# A Minibinder Against a GIY-YIG Nuclease Family Protein

## The starting design

The starting design was a helical minibinder of 91 residues, set against a GIY-YIG nuclease family protein from the Bacteroidota/Chlorobiota group. All structures and effects on binding were computed rather than measured.

Target sequence: MTNIEYLQDFIGTAIKHLEEVRTNGVKKEISFTINCSDLEDFNYVDIRQSAKFKSIFDQLISASGPSLYWFEIVSETDTKKVIEALNNYKASERPKATPALKSNINYNSKVLYVGKVKGTFWGRLIQHLGFFKVNATQGLQLFYWAKDLSIELKVNVLEFDNNMADIMPIIEYAFAKRLQPLIGKHK

Starting binder sequence: DDVDSLFAFSDNPKFEAQLNAAIQTGDADDIQAFMSELIDQKFGSGVTAKTIKKALKKFLKSKSPKSLFYMSSKEFQKKFRKSYKKYLKKQ

This is the structural model for those sequences.
């Protein structure tokens, strides 16, 4: 197969999968709310036994496929204070890696973050909440800087069929462009 | 055996909680990364550490993300030890 023939085959396959989503929608939609004041240090607290989070994770375990997700601030929160708190954490003595900030943040946005996974969103969610395993992990680490801000987040999850896994970056880019998240670079 | 020695270090309550947290991700790569750090701390960067890491990779590939999410640290240790013994027989 030539490289041009490969490109054409890849494009044809992508069109088929995109048309299935356009016609039938996503495989699953899940949303739930998290109060950042409820966060615990999940590096030492088993979230599976947390009264505040157990039902959320029981729901998420059913959606193991490729997923697009975004966090919306639904509390009354000064977005400049949110970014200030994250910057303070980034400048602290021993921060874990967190997503980069754009130079031109849209502070009118109510969307904190947009992301994707090829599968097992619940594992990525635990990292966003404050679990880390290595310094290279770039979860939001909300426990360490957002717990005291009294932020309430609505988390939205769209699960796709497994055939969409390689297309997810395009979907994420489109949603990041539309939603203008406060945190993260999506170029 | 070497896996028993690996988890003997985990009588620290903080290690067991961290292992539970890693298992909860259901992500084989995340669990591998966490456990590789522990393996390196115990055995260094020699043949023993490499063998345990390879066995761990095979073990994790045999488990679904959902089954990992519901697995306790004790169950993980027991099942991995059994898998590791089988891995060594095939060497």
């Amino acid at each position: 197969m030539t490289n041009i023939e490969y490109l054409q085959d890849f494009i044809g396959t992508a069109i088929k999968h995109l048309e299935e989503v356009r016609t039938n929608g996503v495989k699953k939609e899940i949303s739930f709310t998290i109060n950042c004041s409820d966060l615990e240090d999940f590096n030492y607290v088993d979230i599976r036994q947390s009264a505040k989070f157990k039902s959320i994770f029981d729901q998420l375990i059913s959606a193991s496929g490729p997923s697009l997700y975004w966090f919306e601030i639904v509390s009354e929160t000064d977005t400049k204070k949110v970014i200030e708190a994250l910057n303070n954490y980034k400048a602290s003595e021993r921060p874990k890696a967190t997503p980069a900030l754009k130079s031109n943040i849209n502070y009118n946005s109510k969307v904190l973050y947009v992301g994707k996974v090829k599968g097992t969103f619940w594992g990525r969610l635990i990292q966003h909440l404050g679990f880390f395993k290595v310094n290279a992990t770039q979860g939001l680490q909300l426990f360490y800087w957002a717990k005291d801000l009294s932020i309430e987040l609505k988390v939205n999850v769209l699960e796709f069929d497994n055939n969409m896994a390689d297309i997810m970056p395009i979907i994420e880019y489109a949603f990041a462009k539309r939603l203008q998240p406060l945190i993260g670079k999506h170029k | 055996d070497d896996v028993d020695s690996l988890f003997a270090f985990s009588d620290n309550p903080k290690f067991e909680a961290q292992l539970n947290a890693a298992i909860q991700t259901g992500d084989a790569d995340d669990i591998q990364a966490f456990m590789s750090e522990l393996i390196d701390q115990k055995f260094g960067s020699g043949v023993t550490a490499k063998t345990i890491k390879k066995a761990l990779k095979k073990f994790l590939k045999s488990k679904s993300p959902k089954s990992l999410f519901y697995m306790s640290s004790k169950e993980f240790q027991k099942k991995f030890r059994k898998s590791y013994k089988k891995y060594l027989k095939k060497q």

Binder helix 2 ran across the target, with K14 and A17 against target Y44, N20 hydrogen-bonded to target R48, and A21 on target F131. At its end, Q24 and T25 made backbone hydrogen bonds with target W122. From helix 3, binder D30 hydrogen-bonded to target Q127. Helix 5 placed binder F69 among target R48, F57, I61 and W122, with P65 and K66 resting alongside.

Each mutant was built from, and compared with, the best design up to that point, here called the incumbent.

## The surface around target W122 and R48

The G26->L edit was predicted to hurt binding severely. Binder G26, in the loop after helix 2, had only grazed target T120 and W122, and the mutant could not be placed reliably on the target. Glycine permits backbone angles that leucine resists, so the edit may have distorted the turn or crowded it.

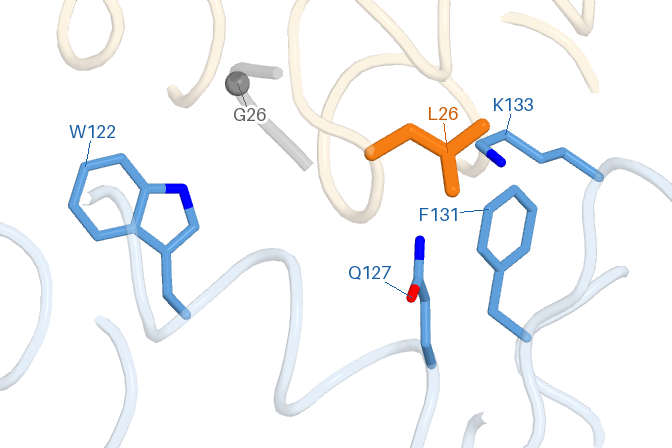
G26->L is overlaid on the earlier pose near target W122, Q127, F131 and K133, with the old side chain gray, the new one orange and target residues blue. The close-ups each come from a single predicted structure, whose polar contacts are dashed; some don't hold up in repeat predictions, and the text doesn't count them.

Following Y70->F, the complex was predicted to be far less stable. Binder Y70, on helix 5, had made only glancing contact with target R48, D58 and I61, yet removing its hydroxyl left no trustworthy binding mode. Such light contacts did not account for so large a loss.

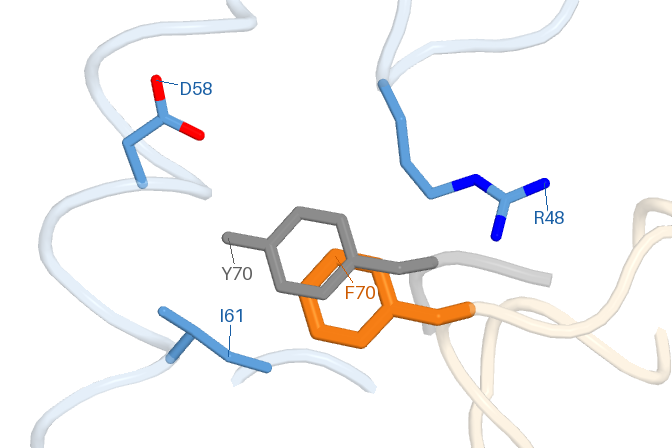
Y70->F is shown with target R48, D58 and I61.

The F69->R mutant, set against the incumbent, was a much weaker binder in the prediction. The binder's phenyl ring had lain against target F57, I61, W122 and R48, whereas the arginine mutant had no well-defined pose. A positive charge was probably ill suited to a largely nonpolar pocket already bordered by an arginine.

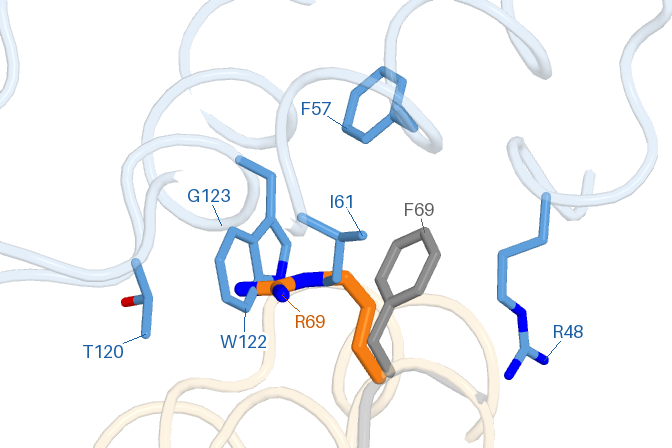
F69->R is overlaid on the earlier pose among target R48, F57, I61 and W122.

With N20->D, engagement with the target likely faded sharply. Binder N20 had hydrogen-bonded to target R48, and although aspartate might have paired with that arginine, no dependable pose emerged. Target D46 lay nearby, so repulsion between carboxylates may have outweighed any attraction. The starting design remained the incumbent.

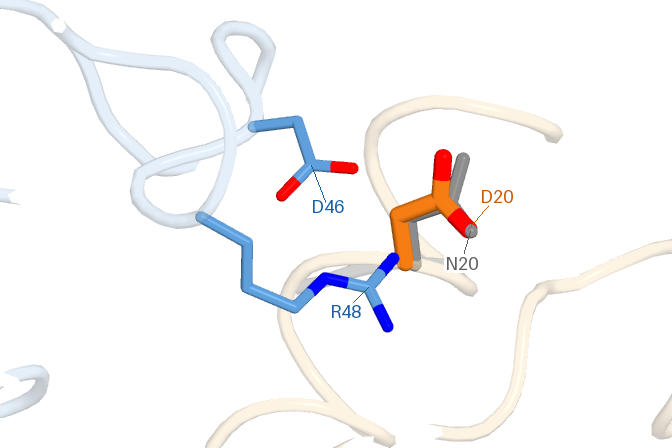
N20->D is overlaid on the earlier pose beside target D46 and R48.

## The target's phenylalanines and the helix 5 pocket

The A21->T edit was predicted to help binding. Binder A21 had rested on target F131. Threonine kept that contact, reached target F132 and hydrogen-bonded to the backbone of target F42. Its methyl and hydroxyl groups plausibly suited a spot where aromatic rings adjoined exposed backbone. Elsewhere, binder Y70 settled against target I61 and hydrogen-bonded to D58, suggesting a role for the hydroxyl removed earlier. This mutant became the incumbent.

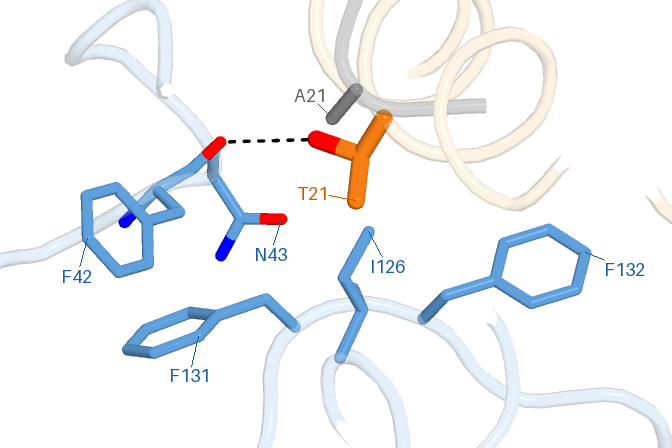
A21->T is shown with target F42, F131 and F132.

Following F69->Y, the modelled complex was more stable. Tyrosine retained the packing on target R48, I61 and W122 and made a backbone hydrogen bond with R48, but it lost contact with F57. Binder T21 also gave up its contacts with target F42 and F131, and binder Y70 its bond to target D58. The contacts therefore did not clearly explain the gain, although the pocket evidently accommodated a ring bearing a hydroxyl. Y69 was carried forward with T21.

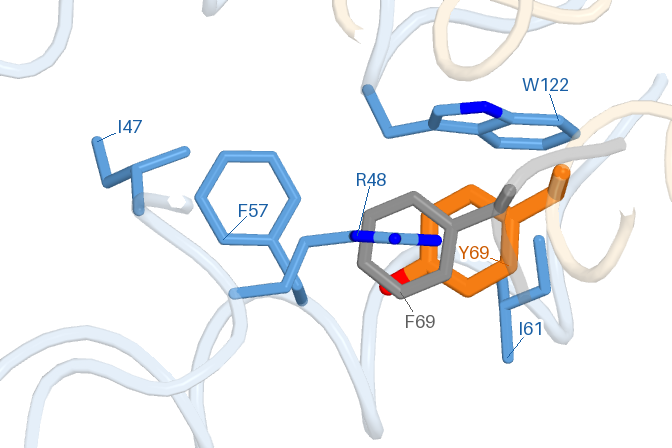
F69->Y is shown among target R48, F57, I61 and W122.

## Helices 2 and 3, the loop between them, and position 69

The K14->R/T25->I/D30->V mutant was a weaker predicted binder than the incumbent. Binder R14 added a hydrogen bond to its packing on target Y44. I25 reached target I126 but lacked the backbone bond that T25 had made with W122. V30 still touched target F132 but could not replace the aspartate's hydrogen bond to Q127, and binder E37 lost its bond to the backbone of target N135. The lost polar contacts may have outweighed the gains, though no single edit could be blamed.

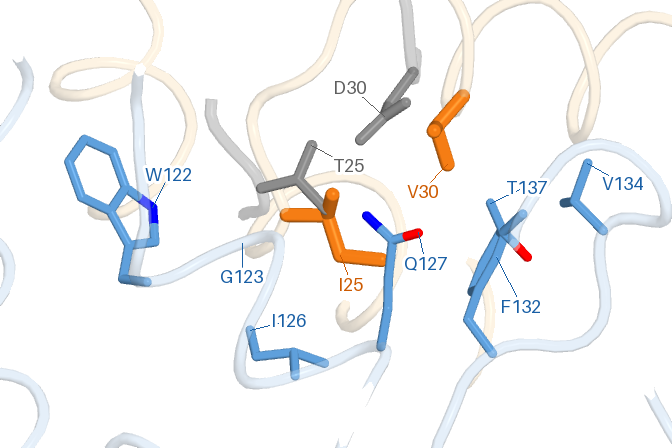
T25->I and D30->V are shown near target W122, G123, I126, Q127 and F132.

With A17->I/D27->A/Y69->F, engagement with the target likely weakened greatly. Binder I17 pressed on target N43 and Y44, which alanine had only brushed, and A27 remained, like D27, almost clear of the target. F69 recovered contact with target F57. Undoing the favorable tyrosine edit probably contributed, but the three effects could not be separated, and the largely preserved contacts did not explain the size of the drop.

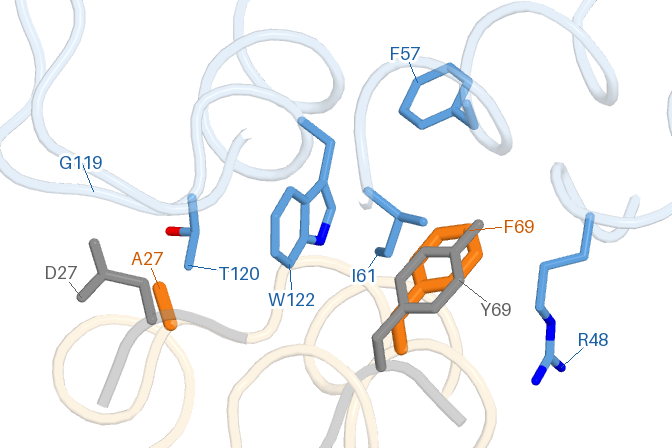
Y69->F and D27->A are shown with target R48, F57, I61, G119, T120 and W122.

The Y69->T edit was predicted to harm binding greatly. Binder T69 formed new hydrogen bonds with target R48 and W122, but it no longer packed on R48 or I61. Binder K14 also left target Y44, and binder Q24 lost its bond to target D46. Hydrogen bonds from a short side chain apparently could not substitute for a ring that filled the pocket.

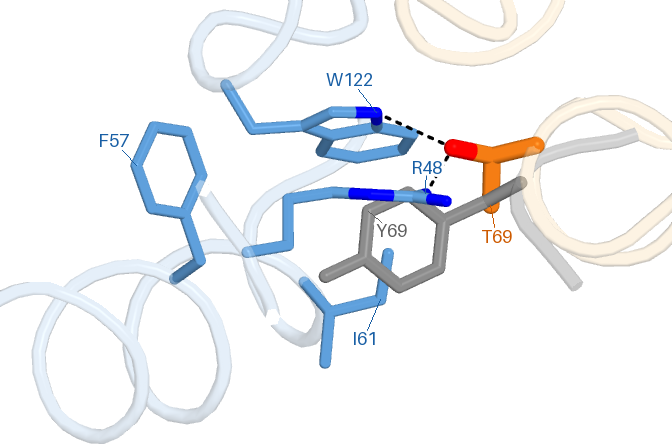
Y69->T is shown among target R48, F57, I61 and W122.

Following Q18->R/Q24->E/P65->V, the complex was computed to be much less stable. Binder Q18 had hydrogen-bonded to target N43, Q24 had bonded to target D46 and R48, and P65 had lain on target T120 and W122. The mutant's placement was too uncertain to assign contacts. Glutamate beside target D46 might have been repelled, as proposed for D20, but either of the other edits could have been responsible.

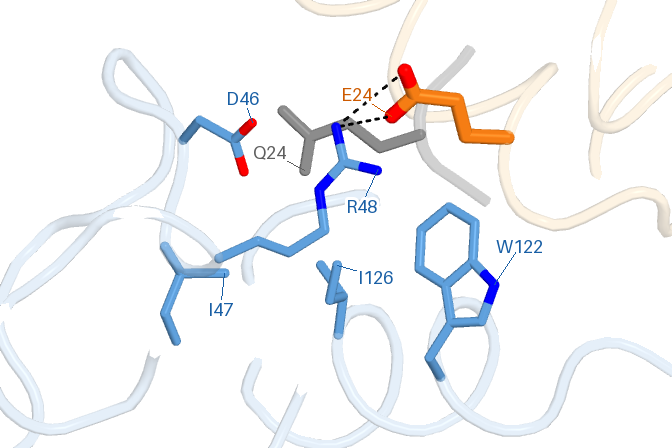
Q24->E is shown near target D46, R48 and W122.

The Y69->K mutant was predicted to bind far more weakly than the incumbent. With the ring gone from between target R48, I61 and W122, no convincing pose remained. Lysine thus behaved like arginine, supporting the inference that a flexible cation could not stand in for an aromatic residue at this binder position.

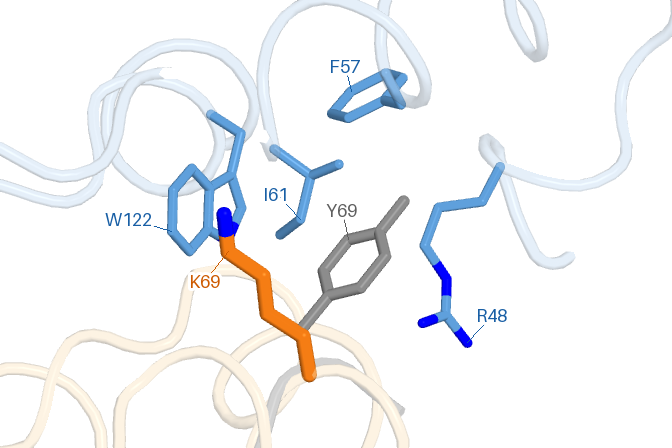
Y69->K is overlaid on the earlier pose among target R48, F57, I61 and W122.

With A17->Q/T25->M/Y69->A, engagement with the target likely fell steeply. Binder A17 had lightly touched target N43 and Y44, T25 had contacted target W122, G123 and F132, and Y69 had occupied the pocket. The mutant yielded no reliable arrangement. Removing the ring was the likeliest cause, given the other non-aromatic residues tried there, although the edits were not isolated. The design carrying T21 and Y69 stayed the incumbent.

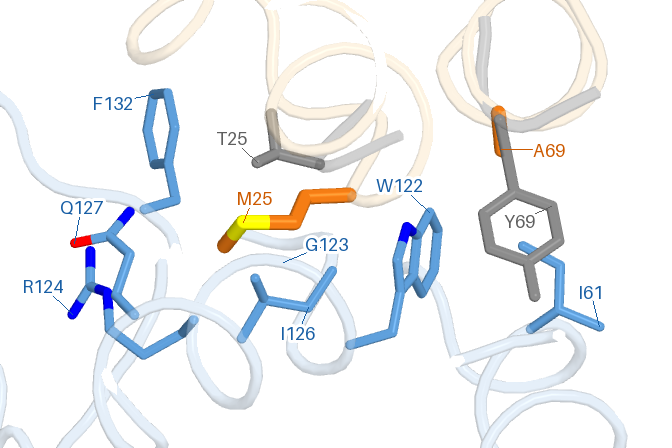
T25->M and Y69->A are overlaid on the earlier pose near target I61, W122, G123 and F132.

## The target helix from W122 to Q127 and the Y44 edge

The Q24->A/D27->F/V47->A edits were together predicted to help binding. Binder D27 had scarcely met target G119 and T120, whereas F27 spread over target T120, G123, R124 and Q127. A glycine leaves room on a helix surface, and a flat ring could plausibly settle there between the longer side chains.

Binder A24 gave up the glutamine's hydrogen bonds to target D46 and R48 but kept its packing on R48 and its backbone bond with W122. Binder N20 now touched D46 and bonded to R48, while binder T25 withdrew from W122 and G123. Binder position 47, in helix 4, had no lasting target contact in either form. The gain belonged to the combination, and all three edits entered the incumbent.

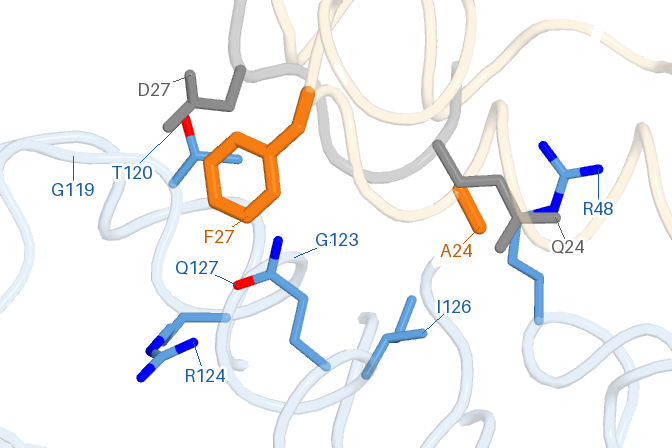
Q24->A and D27->F are shown with target R48, T120, G123, R124 and Q127.

Following K14->Y/N20->D/M71->D, the predicted complex was far less stable. The binder adopted a different pose, in which Y14 still lay on target Y44 and D20 formed a salt bridge with target R48. Binder D71 had no persistent contact, whereas M71 had made a backbone bond with R48. The salt bridge did not rescue the mutant. This agreed with the earlier N20->D result, although the other edits and the shifted pose prevented firm attribution.

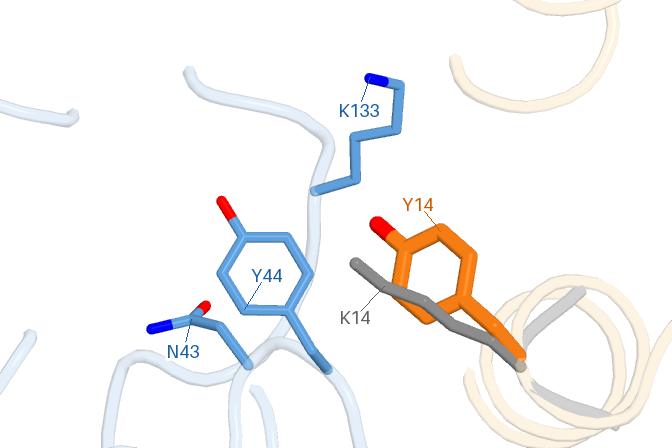
K14->Y is shown near target N43, Y44 and K133, with the old binder overlaid on the new pose.

The F27->N mutant, set against the incumbent, was a weaker predicted binder. Binder N27 only skimmed target T120, abandoning the ring's contacts with G123, R124 and Q127. Binder T25 returned to target W122 and G123, and binder F34 met target F132, but these did not compensate. This single edit suggested that F27 had supplied at least part of the triple mutant's gain, and the phenylalanine was retained.

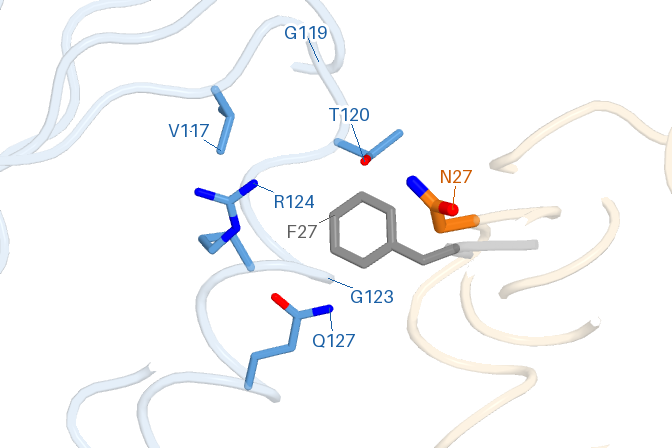
F27->N is shown with target T120, G123, R124 and Q127.

## The resulting interface

The best design carried A21->T/Q24->A/D27->F/V47->A/F69->Y. It was predicted to bind far better than the starting design, with a confidently modelled interface.

Final binder sequence: DDVDSLFAFSDNPKFEAQLNTAIATGFADDIQAFMSELIDQKFGSGATAKTIKKALKKFLKSKSPKSLYYMSSKEFQKKFRKSYKKYLKKQ

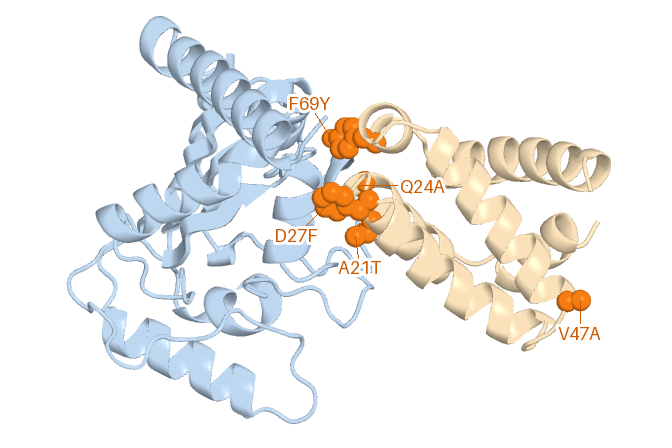
The whole final complex is shown with the target pale blue, the binder pale orange and the side chains that differ from the start as orange spheres.

The predictions favored an aromatic residue at binder position 69, preferably tyrosine, in the pocket formed by target R48, F57, I61 and W122. They favored a second ring at binder position 27, across target T120, G123, R124 and Q127. Along helix 2, they preferred threonine at 21, within reach of the backbone of target F42, and neutral asparagine at 20, beside target D46 and R48. Alanine sufficed at 24 in the combination tested. Binder G26 and Y70 were best left unchanged, and D30 kept a hydrogen bond to target Q127, although its contribution was never isolated.

The predictions argued against cationic or small side chains at binder position 69, leucine at 26, loss of the hydroxyl at 70 and, more tentatively, acidic residues near target D46. On this target, an added hydrogen bond or salt bridge did not ensure better predicted binding, and the most consistent preference was for aromatic packing at positions 27 and 69.